# Reshaping a minibinder for a GNAT acetyltransferase

The target was a GNAT family N-acetyltransferase from Mammaliicoccus.

Target sequence: MIEFKQIRDESTLYEISQMAAAYFKREDQSTKVAESLEFEAIKRSLAYEESVVFGALDNQKCIGFIWAKFDNKDNEVKVYNLFVSESYRNNKIAAKLKKKLETWAIDKGASSIVSTVHAQNKSMLHINESMGYETEKYIMRKHLF

Starting binder: NDDDSDEEIKLIKIIREIIKRIIQILDNSDGDDEDDIELIFYLLEDIVDILQGRDPDEKRPFNRVRLD

Here is the predicted structure of the unmutated complex.
């Protein structure tokens, strides 16, 4: 049974940071450095910003998470990271994490949730559309070589 | 003005926490650990980003890949 909850404990936050580093680090970064940077960033955000982390736990092991921040100047919640372990994909984990965030955003009084999605991530685009997200803009590139 | 002051206080606290982490690394380092030097470099980049009004959590490239 997968449990969905807000994550505050350092042990689970470090586990989340390891997942984020594995999938988002730069090619020229040490894995240990990337893990530490992710951990420091998420801890500082939770301590000093209006932000939240929700995790999906399978027998107390974190297999997915969402990290978001509320920006009261623009009255919006911005998604900074969303990840689900590959073996748990297609189990609606991402949608359930986004639903938890939606409830948190409503409680904060946010008027919108903003998420940047890579154009090739068709499954996340589909999930977003089914949940009522609308495309705001495109970033387009022409290669000259 | 009070909103601007509150935001400045938050930024100073964040910078202080980054500096504390850098000091901790320096206190525990032999001085030749490449991972420690690399970590300090990126923490200093985070401070520079904050001082220049950028969000260090939105690191370049601008469209950091996100997975479902």
């Amino acid at each position: 049974m997968i449990e969905f909850k807000q994550i505050r404990d350092e042990s689970t936050l470090y586990e989340i940071s390891q997942m984020a580093a594995a999938y988002f680090k730069r090619e020229d970064q040490s894995t240990k450095v990337a893990e530490s940077l992710e951990f420091e960033a998420i801890k500082r955000s939770l301590a000093y910003e209006e932000s939240v982390v929700f995790g999906a736990l399978d027998n107390q092991k974190c297999i997915g998470f969402i990290w978001a921040k509320f920006d009261n100047k623009d009255n919006e919640v911005k998604v900074y990271n969303l990840f689900v372990s590959e073996s748990y994909r297609n189990n609606k984990i991402a949608a359930k994490l986004k639903k938890k965030l939606e409830t948190w955003a409503i409680d904060k009084g946010a008027s919108s949730i903003v998420s940047t999605v890579h154009a090739q991530n068709k499954s996340m685009l589909h999930i977003n559309e089914s949940m009522g997200y609308e495309t705001e803009k495109y970033i387009m590139r022409k290669h000259l070589f | 003005n009070d909103d601007d002051s509150d935001e400045e206080i938050k930024l100073i606290k964040i910078i202080r926490e980054i500096i504390k982490r850098i000091i901790q690394i320096l206190d525990n380092s032999d001085g030749d650990d490449e991972d420690d030097i690399e970590l300090i470099f990126y923490l200093l980049e985070d401070i520079v980003d904050i001082l220049q009004g950028r969000d260090p959590d939105e690191k370049r490239p601008f469209n950091r890949v996100r997975l479902d």

Every structure and outcome here was computed, and none was measured.

## The helices and the tail

In step 1, the E17D+Y42E variant was predicted to bind better than the starting design, and it became the running best. Binder Tyr42 had rested on the target's Gln29, Val33 and Leu37. Glu42 kept the Leu37 contact and formed a salt bridge with target Arg26, while binder Asp17 preserved a hydrogen bond to target Tyr48. The new charge pair plausibly helped, though the swaps were not tested separately.

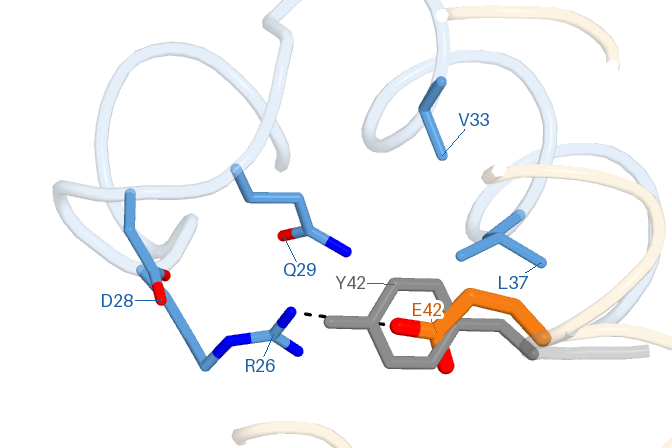
Y42E near target Arg26 and Leu37, with the old side chain gray, the new one orange and target residues blue. Only one of the repeated predictions is pictured each time, with dashes for its possible hydrogen bonds; the text counts only contacts that most of the models share.

In step 2, E42Y+R66T+D68N basically left predicted binding as it was, so the running best stayed. The restored tyrosine traded the salt bridge to target Arg26 for a hydrogen bond. In the binder's tail, Thr66 and Asn68 gained backbone hydrogen bonds to target Leu82 and Ser123, respectively. Gains and losses may have cancelled.

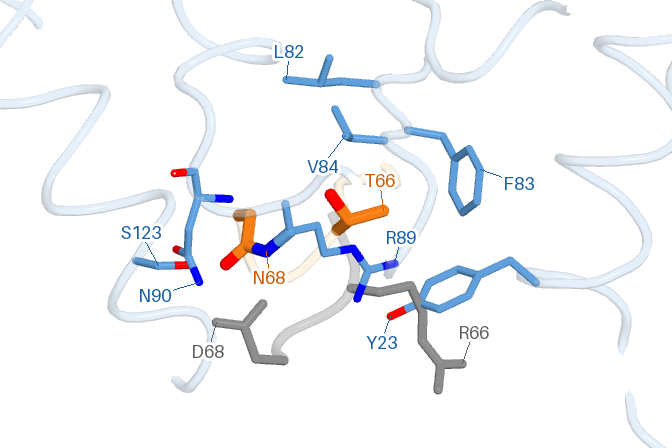
R66T+D68N among target Tyr23, Leu82, Phe83, Arg89 and Ser123.

Given I14L+D17E+D55P, the step 3 variant was expected to fall far short of the running best. No reliable bound arrangement emerged. Binder Asp55 had paired with target Lys69 and hydrogen-bonded to target Tyr80. A proline side chain can do neither and also constrains the backbone, making it a reasonable suspect.

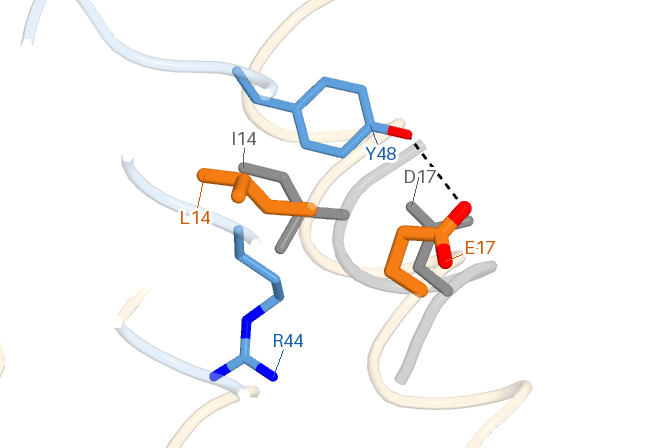
I14L+D17E beside target Arg44 and Tyr48.

Step 4 introduced L39D+E58G+V65I, and the outcome was a steep decline in predicted binding. Again the binder could not be placed with confidence. Its Leu39 had lain against target Val33, Ser36 and Leu37, a largely nonpolar patch that probably suits aspartate poorly. Glycine may also have loosened the binder's third helix.

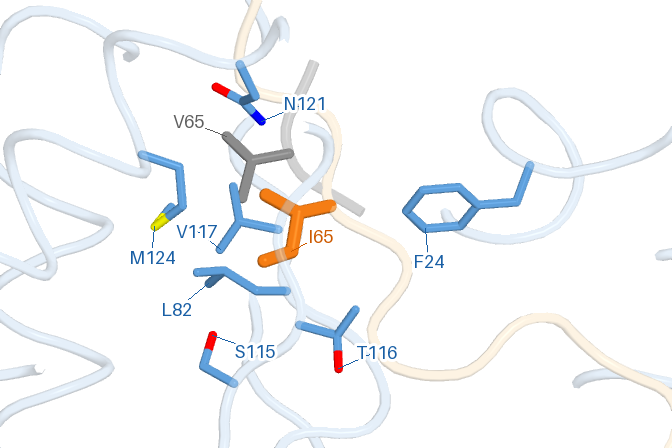
V65I near target Leu82, Asn121 and Met124.

## Around the loop before the third helix

Modelled binding after D55F+P56Q+L67G deteriorated in step 5. Binder Phe55 lost the aspartate's links to target Lys69 and Tyr80 and found no lasting replacement. Binder positions 56 and 67 only grazed the target before and after, so the lost polar links seemed the likelier cause.

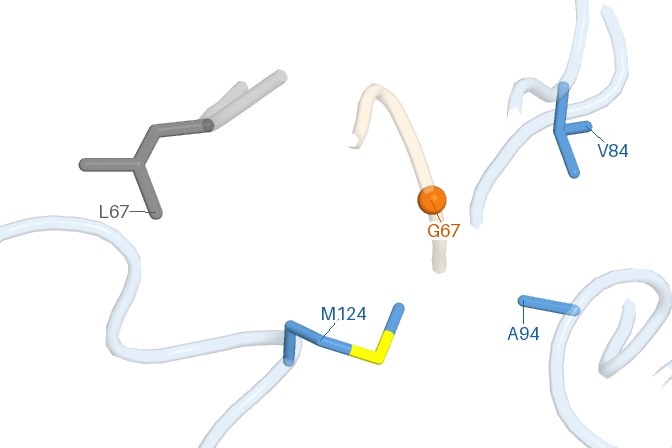
L67G near target Val84, Ala94 and Met124, with the old binder laid onto the new pose.

Next to the running best, step 6's L39Y+D55F+P61M variant was predicted to bind worse. Binder Tyr39 kept the leucine's contacts and added a hydrogen bond to target Glu40. However, Phe55 again had no steady partner, and Met61 gave up the proline's contact with target Phe24. One new hydrogen bond apparently could not cover the losses.

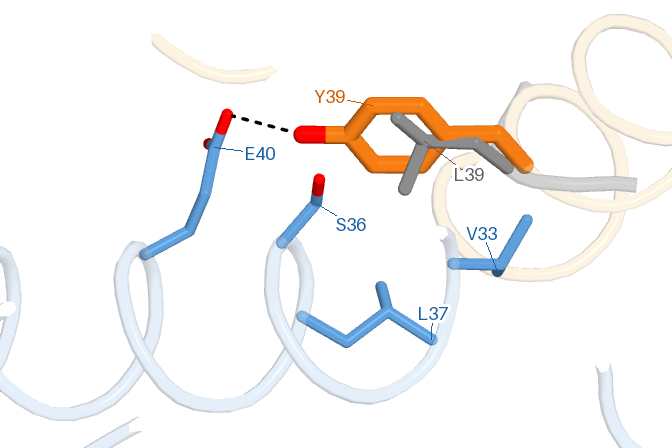
L39Y against target Val33, Ser36, Leu37 and Glu40.

What L43F+R66S+L67Q did in step 7 was leave predicted binding about the same, and the swaps were not kept. Binder Phe43 reached target Glu40 as well as Leu37. Ser66 lost the arginine's contacts with target Tyr23 and Phe24 but hydrogen-bonded to the target backbone at Leu82 and Val84, perhaps an even trade.

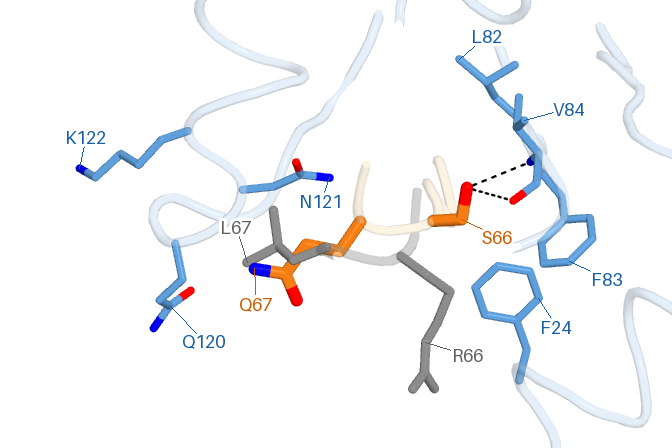
R66S+L67Q near target Leu82, Phe83, Val84 and Asn121.

With K10F+D46L+R60W, step 8 was expected to fall short of the running best. Binder Phe10 lost the lysine's contact with target Tyr48, and Leu46 could not keep the aspartate's salt bridge to target Arg44. Binder Asp57 also let go of that arginine, and Asp55 lost its bond to target Tyr80. New contacts, including Trp60 against target Glu38, apparently did not compensate.

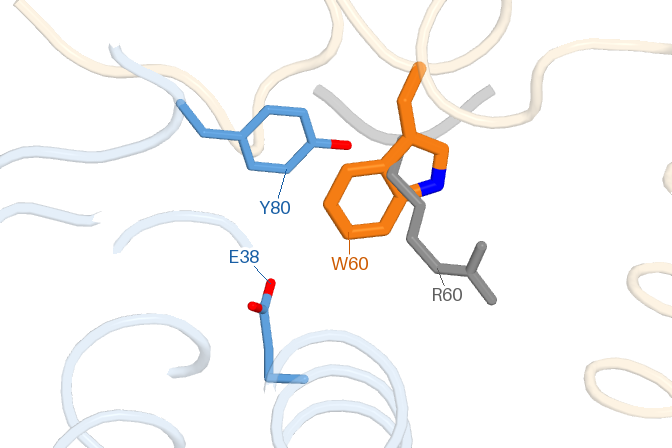
R60W near target Glu38 and Tyr80, with the old binder laid onto the new pose.

Step 9 made two conservative swaps, I14V+D55E, and predicted binding declined. The smaller Val14 still touched target Tyr48 but no longer reached Arg44. Glu55 retained the negative charge yet lost target Lys69 and Tyr80, suggesting that side-chain length mattered in this binder loop.

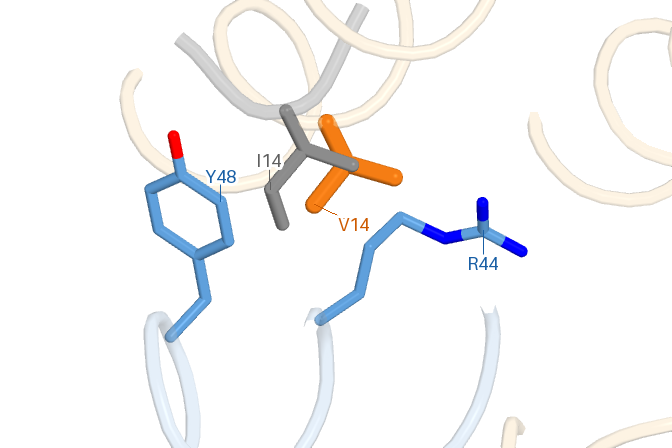
I14V beside target Arg44 and Tyr48.

## The tail and the third helix

After L67D+D68N in step 10, computed binding remained comparable, and the step 1 design stayed the running best. Binder Asp67 only brushed the target, as the leucine had, while Asn68 gained a backbone hydrogen bond to target Ser123. Such light side-chain contact may explain the tolerance.

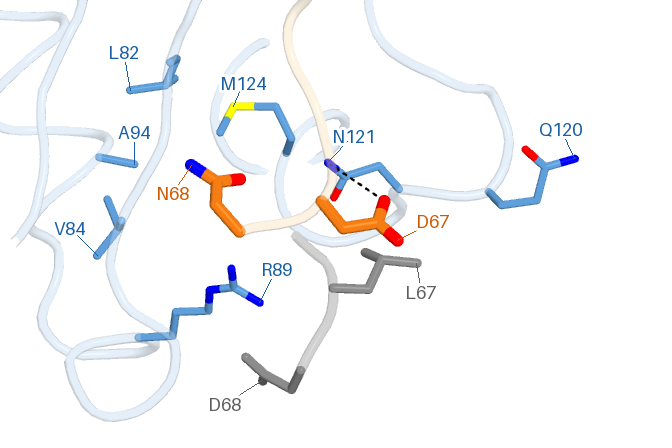
L67D+D68N near target Arg89, Asn121 and Met124.

The K10V+R16V+R66W variant of step 11 was predicted to bind about as well as the running best, and was set aside. Binder Val10 kept the contact with target Tyr48. Trp66 removed a positive charge near target Arg89 and spread onto target Val84, Ala94 and Met124. The contacts did not explain why this broader footprint brought no gain.

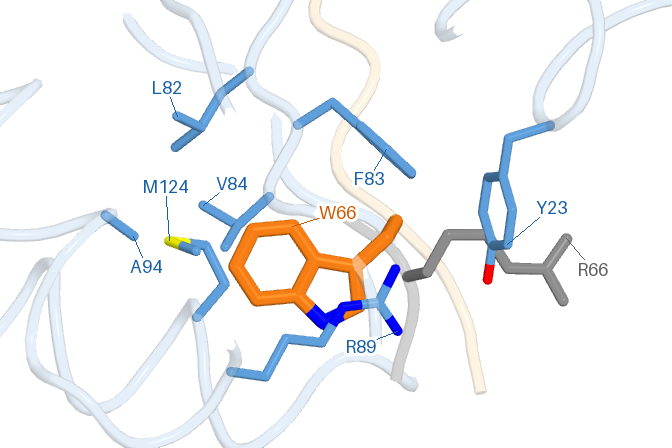
R66W among target Tyr23, Phe83, Val84, Arg89 and Met124.

In step 12, E42Y+N63E+R66S left modelled binding essentially unchanged and was not carried forward. Binder Tyr42 exchanged the salt bridge with target Arg26 for contacts with Gln29 and Val33. Glu63 and Ser66 hydrogen-bonded to the target backbone at Thr116 and Val84, respectively, possibly offsetting the lost charge pair.

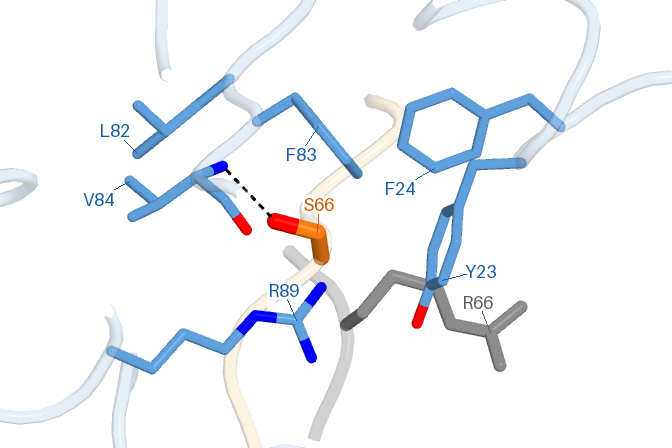
R66S near target Tyr23, Leu82, Phe83 and Val84.

Given P61A+R66T+L67D, the step 13 variant was expected to surpass the running best, and all three swaps were kept. Binder Ala61 sat against target Tyr80, whereas the proline had touched Phe24. Thr66 retained the arginine's aromatic neighbours, bonded to the backbone of target Leu82 and removed the like charge near target Arg89. R66T and L67D had each appeared in neutral steps, hinting that the alanine or the combination mattered.

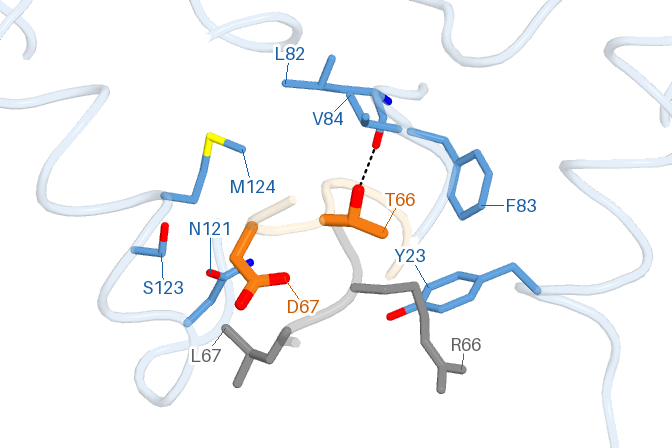
R66T+L67D near target Tyr23, Leu82, Phe83 and Met124.

Step 14 brought L39M+F62I+T66I, with no real change in predicted binding, so the running best stood. Binder Met39 covered the same target patch as leucine, as a flexible nonpolar side chain might. Ile62 lost most of the phenylalanine's contact with target Lys78 and Thr116. Ile66 lost the hydroxyl's bond to target Leu82 but kept the backbone pairing, which perhaps sufficed.

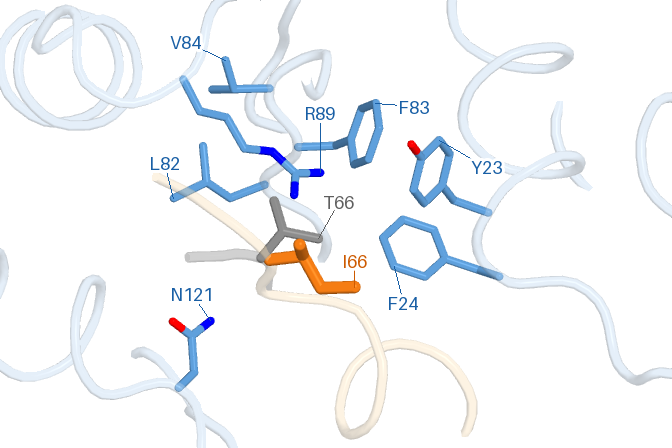
T66I near target Phe24, Leu82 and Phe83.

## The Glu40 to Tyr48 face of the target, and the binder's tail

Predicted binding improved after D17Y+L43F+D55N in step 15, giving a new running best. Binder Asp17 had reached only target Tyr48, whereas Tyr17 lay across Glu40, Arg44 and Tyr48 and hydrogen-bonded to Glu40. Binder Phe43 touched that glutamate too. Asn55 lost the salt bridge to target Lys69 but kept the hydrogen bond to Tyr80. The tyrosine's broad ring and hydroxyl offered an appealing explanation, although no variant isolated it.

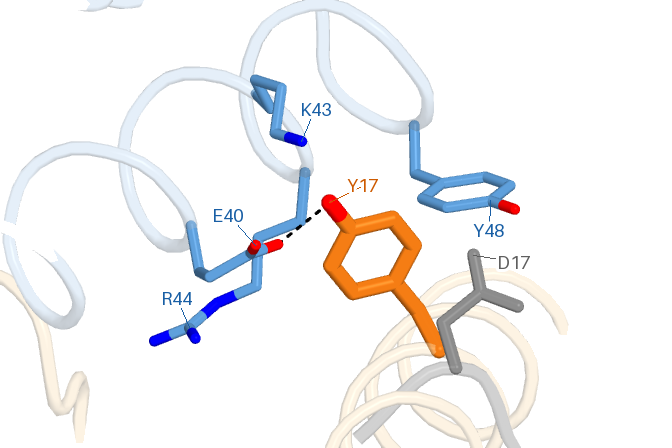
D17Y beside target Glu40, Lys43, Arg44 and Tyr48.

Next to that design, step 16's N55D+V65G+D68N variant was predicted to bind better, and it replaced the running best. Binder Asp55 regained target Lys69, while Gly65 gave up the valine's contact with target Met124 and Asn68 lost hold of target Ser123. The pose shifted: binder Phe62 met target Ile139, and the backbones of Arg64 and Thr66 bonded to target His118 and Thr116. Glycine's flexibility may have let the tail resettle.

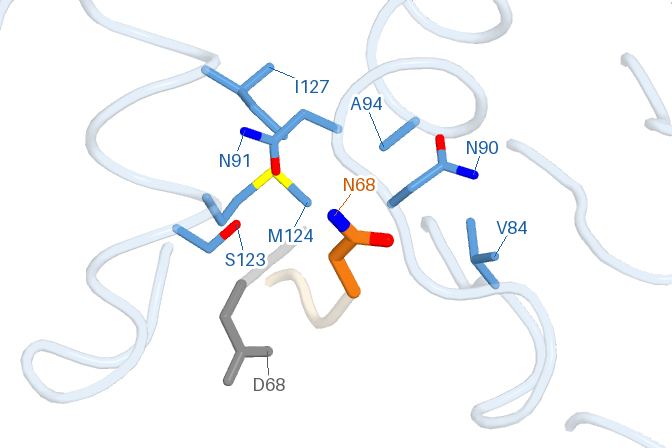
D68N near target Asn90, Ser123 and Met124, with the old binder laid onto the new pose.

What E7T+I14A+L39N did in step 17 was reduce predicted binding. Binder Ala14 touched target Arg44 but lost the isoleucine's contacts with Tyr48 and Glu49. Asn39 hydrogen-bonded to target Ser36 but no longer lay against Leu37. Both swaps removed nonpolar surface from the interface, and either could have been costly.

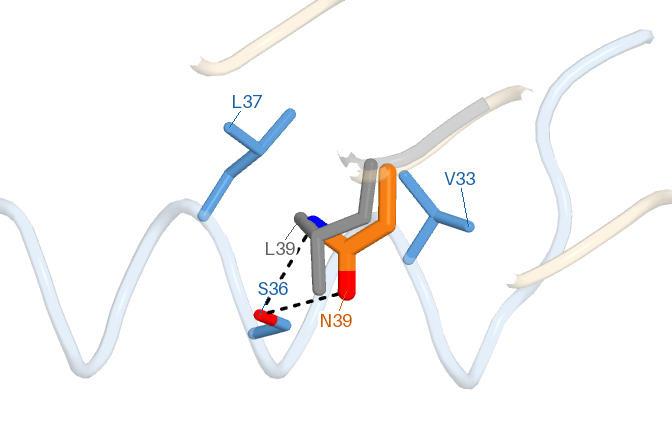
L39N against target Val33, Ser36 and Leu37.

With K13F+R21Y+E58I, step 18 was expected to fall far below the running best. The new side chains still touched target Tyr48, Glu40 and Tyr80, respectively, but Ile58 lost the glutamate's salt bridge to target Lys78. Removing three charged residues may have hurt, though the modest contact changes did not account for so large a drop.

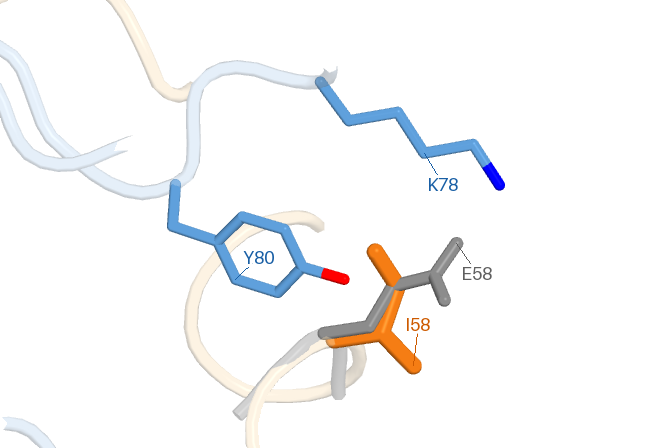
E58I beside target Lys78 and Tyr80.

Step 19 introduced Y17M+I18Y+R21H, and the predicted outcome was a decline. Binder Met17 kept only target Arg44, losing Glu40 and Tyr48. Tyr18 and His21 added hydrogen bonds to target Arg44 and Glu40, but binder Asp46 lost its salt bridge to Arg44. The new bonds seemed a poor exchange for the tyrosine's coverage and that charge pair.

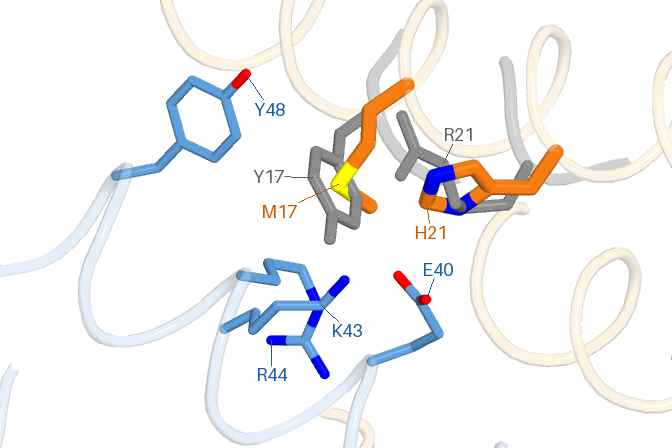
Y17M+R21H near target Glu40, Arg44 and Tyr48.

## The whole interface

The best design overall came from step 16 and carried the swaps retained through steps 1, 13, 15 and 16. Its net changes were E17Y+Y42E+L43F+P61A+V65G+R66T+L67D+D68N. It was predicted to bind far better than the start, with a confidently modelled interface.

Final binder: NDDDSDEEIKLIKIIRYIIKRIIQILDNSDGDDEDDIELIFEFLEDIVDILQGRDPDEKRAFNRGTDN

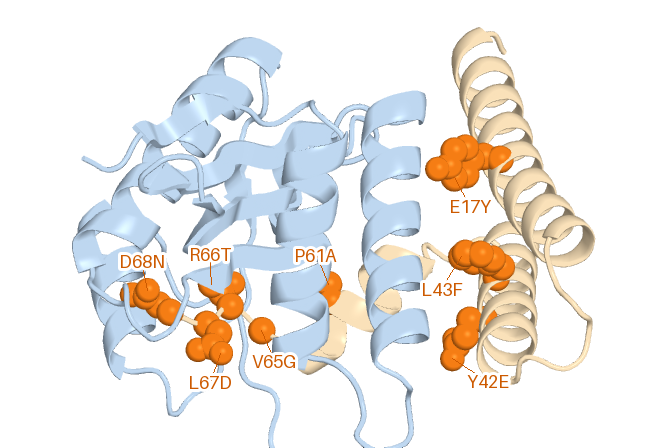
The final complex, with the target pale blue, the binder pale orange and side chains that differ from the start as orange spheres.

Along the target surface from Val33 to Tyr48, the predictions favored substantial nonpolar or aromatic side chains on the binder: Ile14, Tyr17, leucine or methionine at 39, and leucine or phenylalanine at 43. Around these, they favored acids facing the target's basic residues. Binder Glu42 paired with target Arg26, Asp46 and Asp57 with Arg44, Asp55 and Asp57 with Lys69, and Glu58 with Lys78.

At binder position 55, the preference appeared to be for a short polar side chain, aspartate or asparagine, that could hydrogen-bond to target Tyr80. Small residues at binder positions 61 and 65 accompanied predicted gains. The binder's tail tolerated varied side chains at 66 and ended up attached largely through backbone hydrogen bonds.

The predictions argued against proline, phenylalanine or glutamate at binder position 55, small polar residues at 39, shrinking Ile14, and nonpolar replacements for Asp46 or Glu58. Because every step combined swaps, these preferences remain inferences about which residues mattered.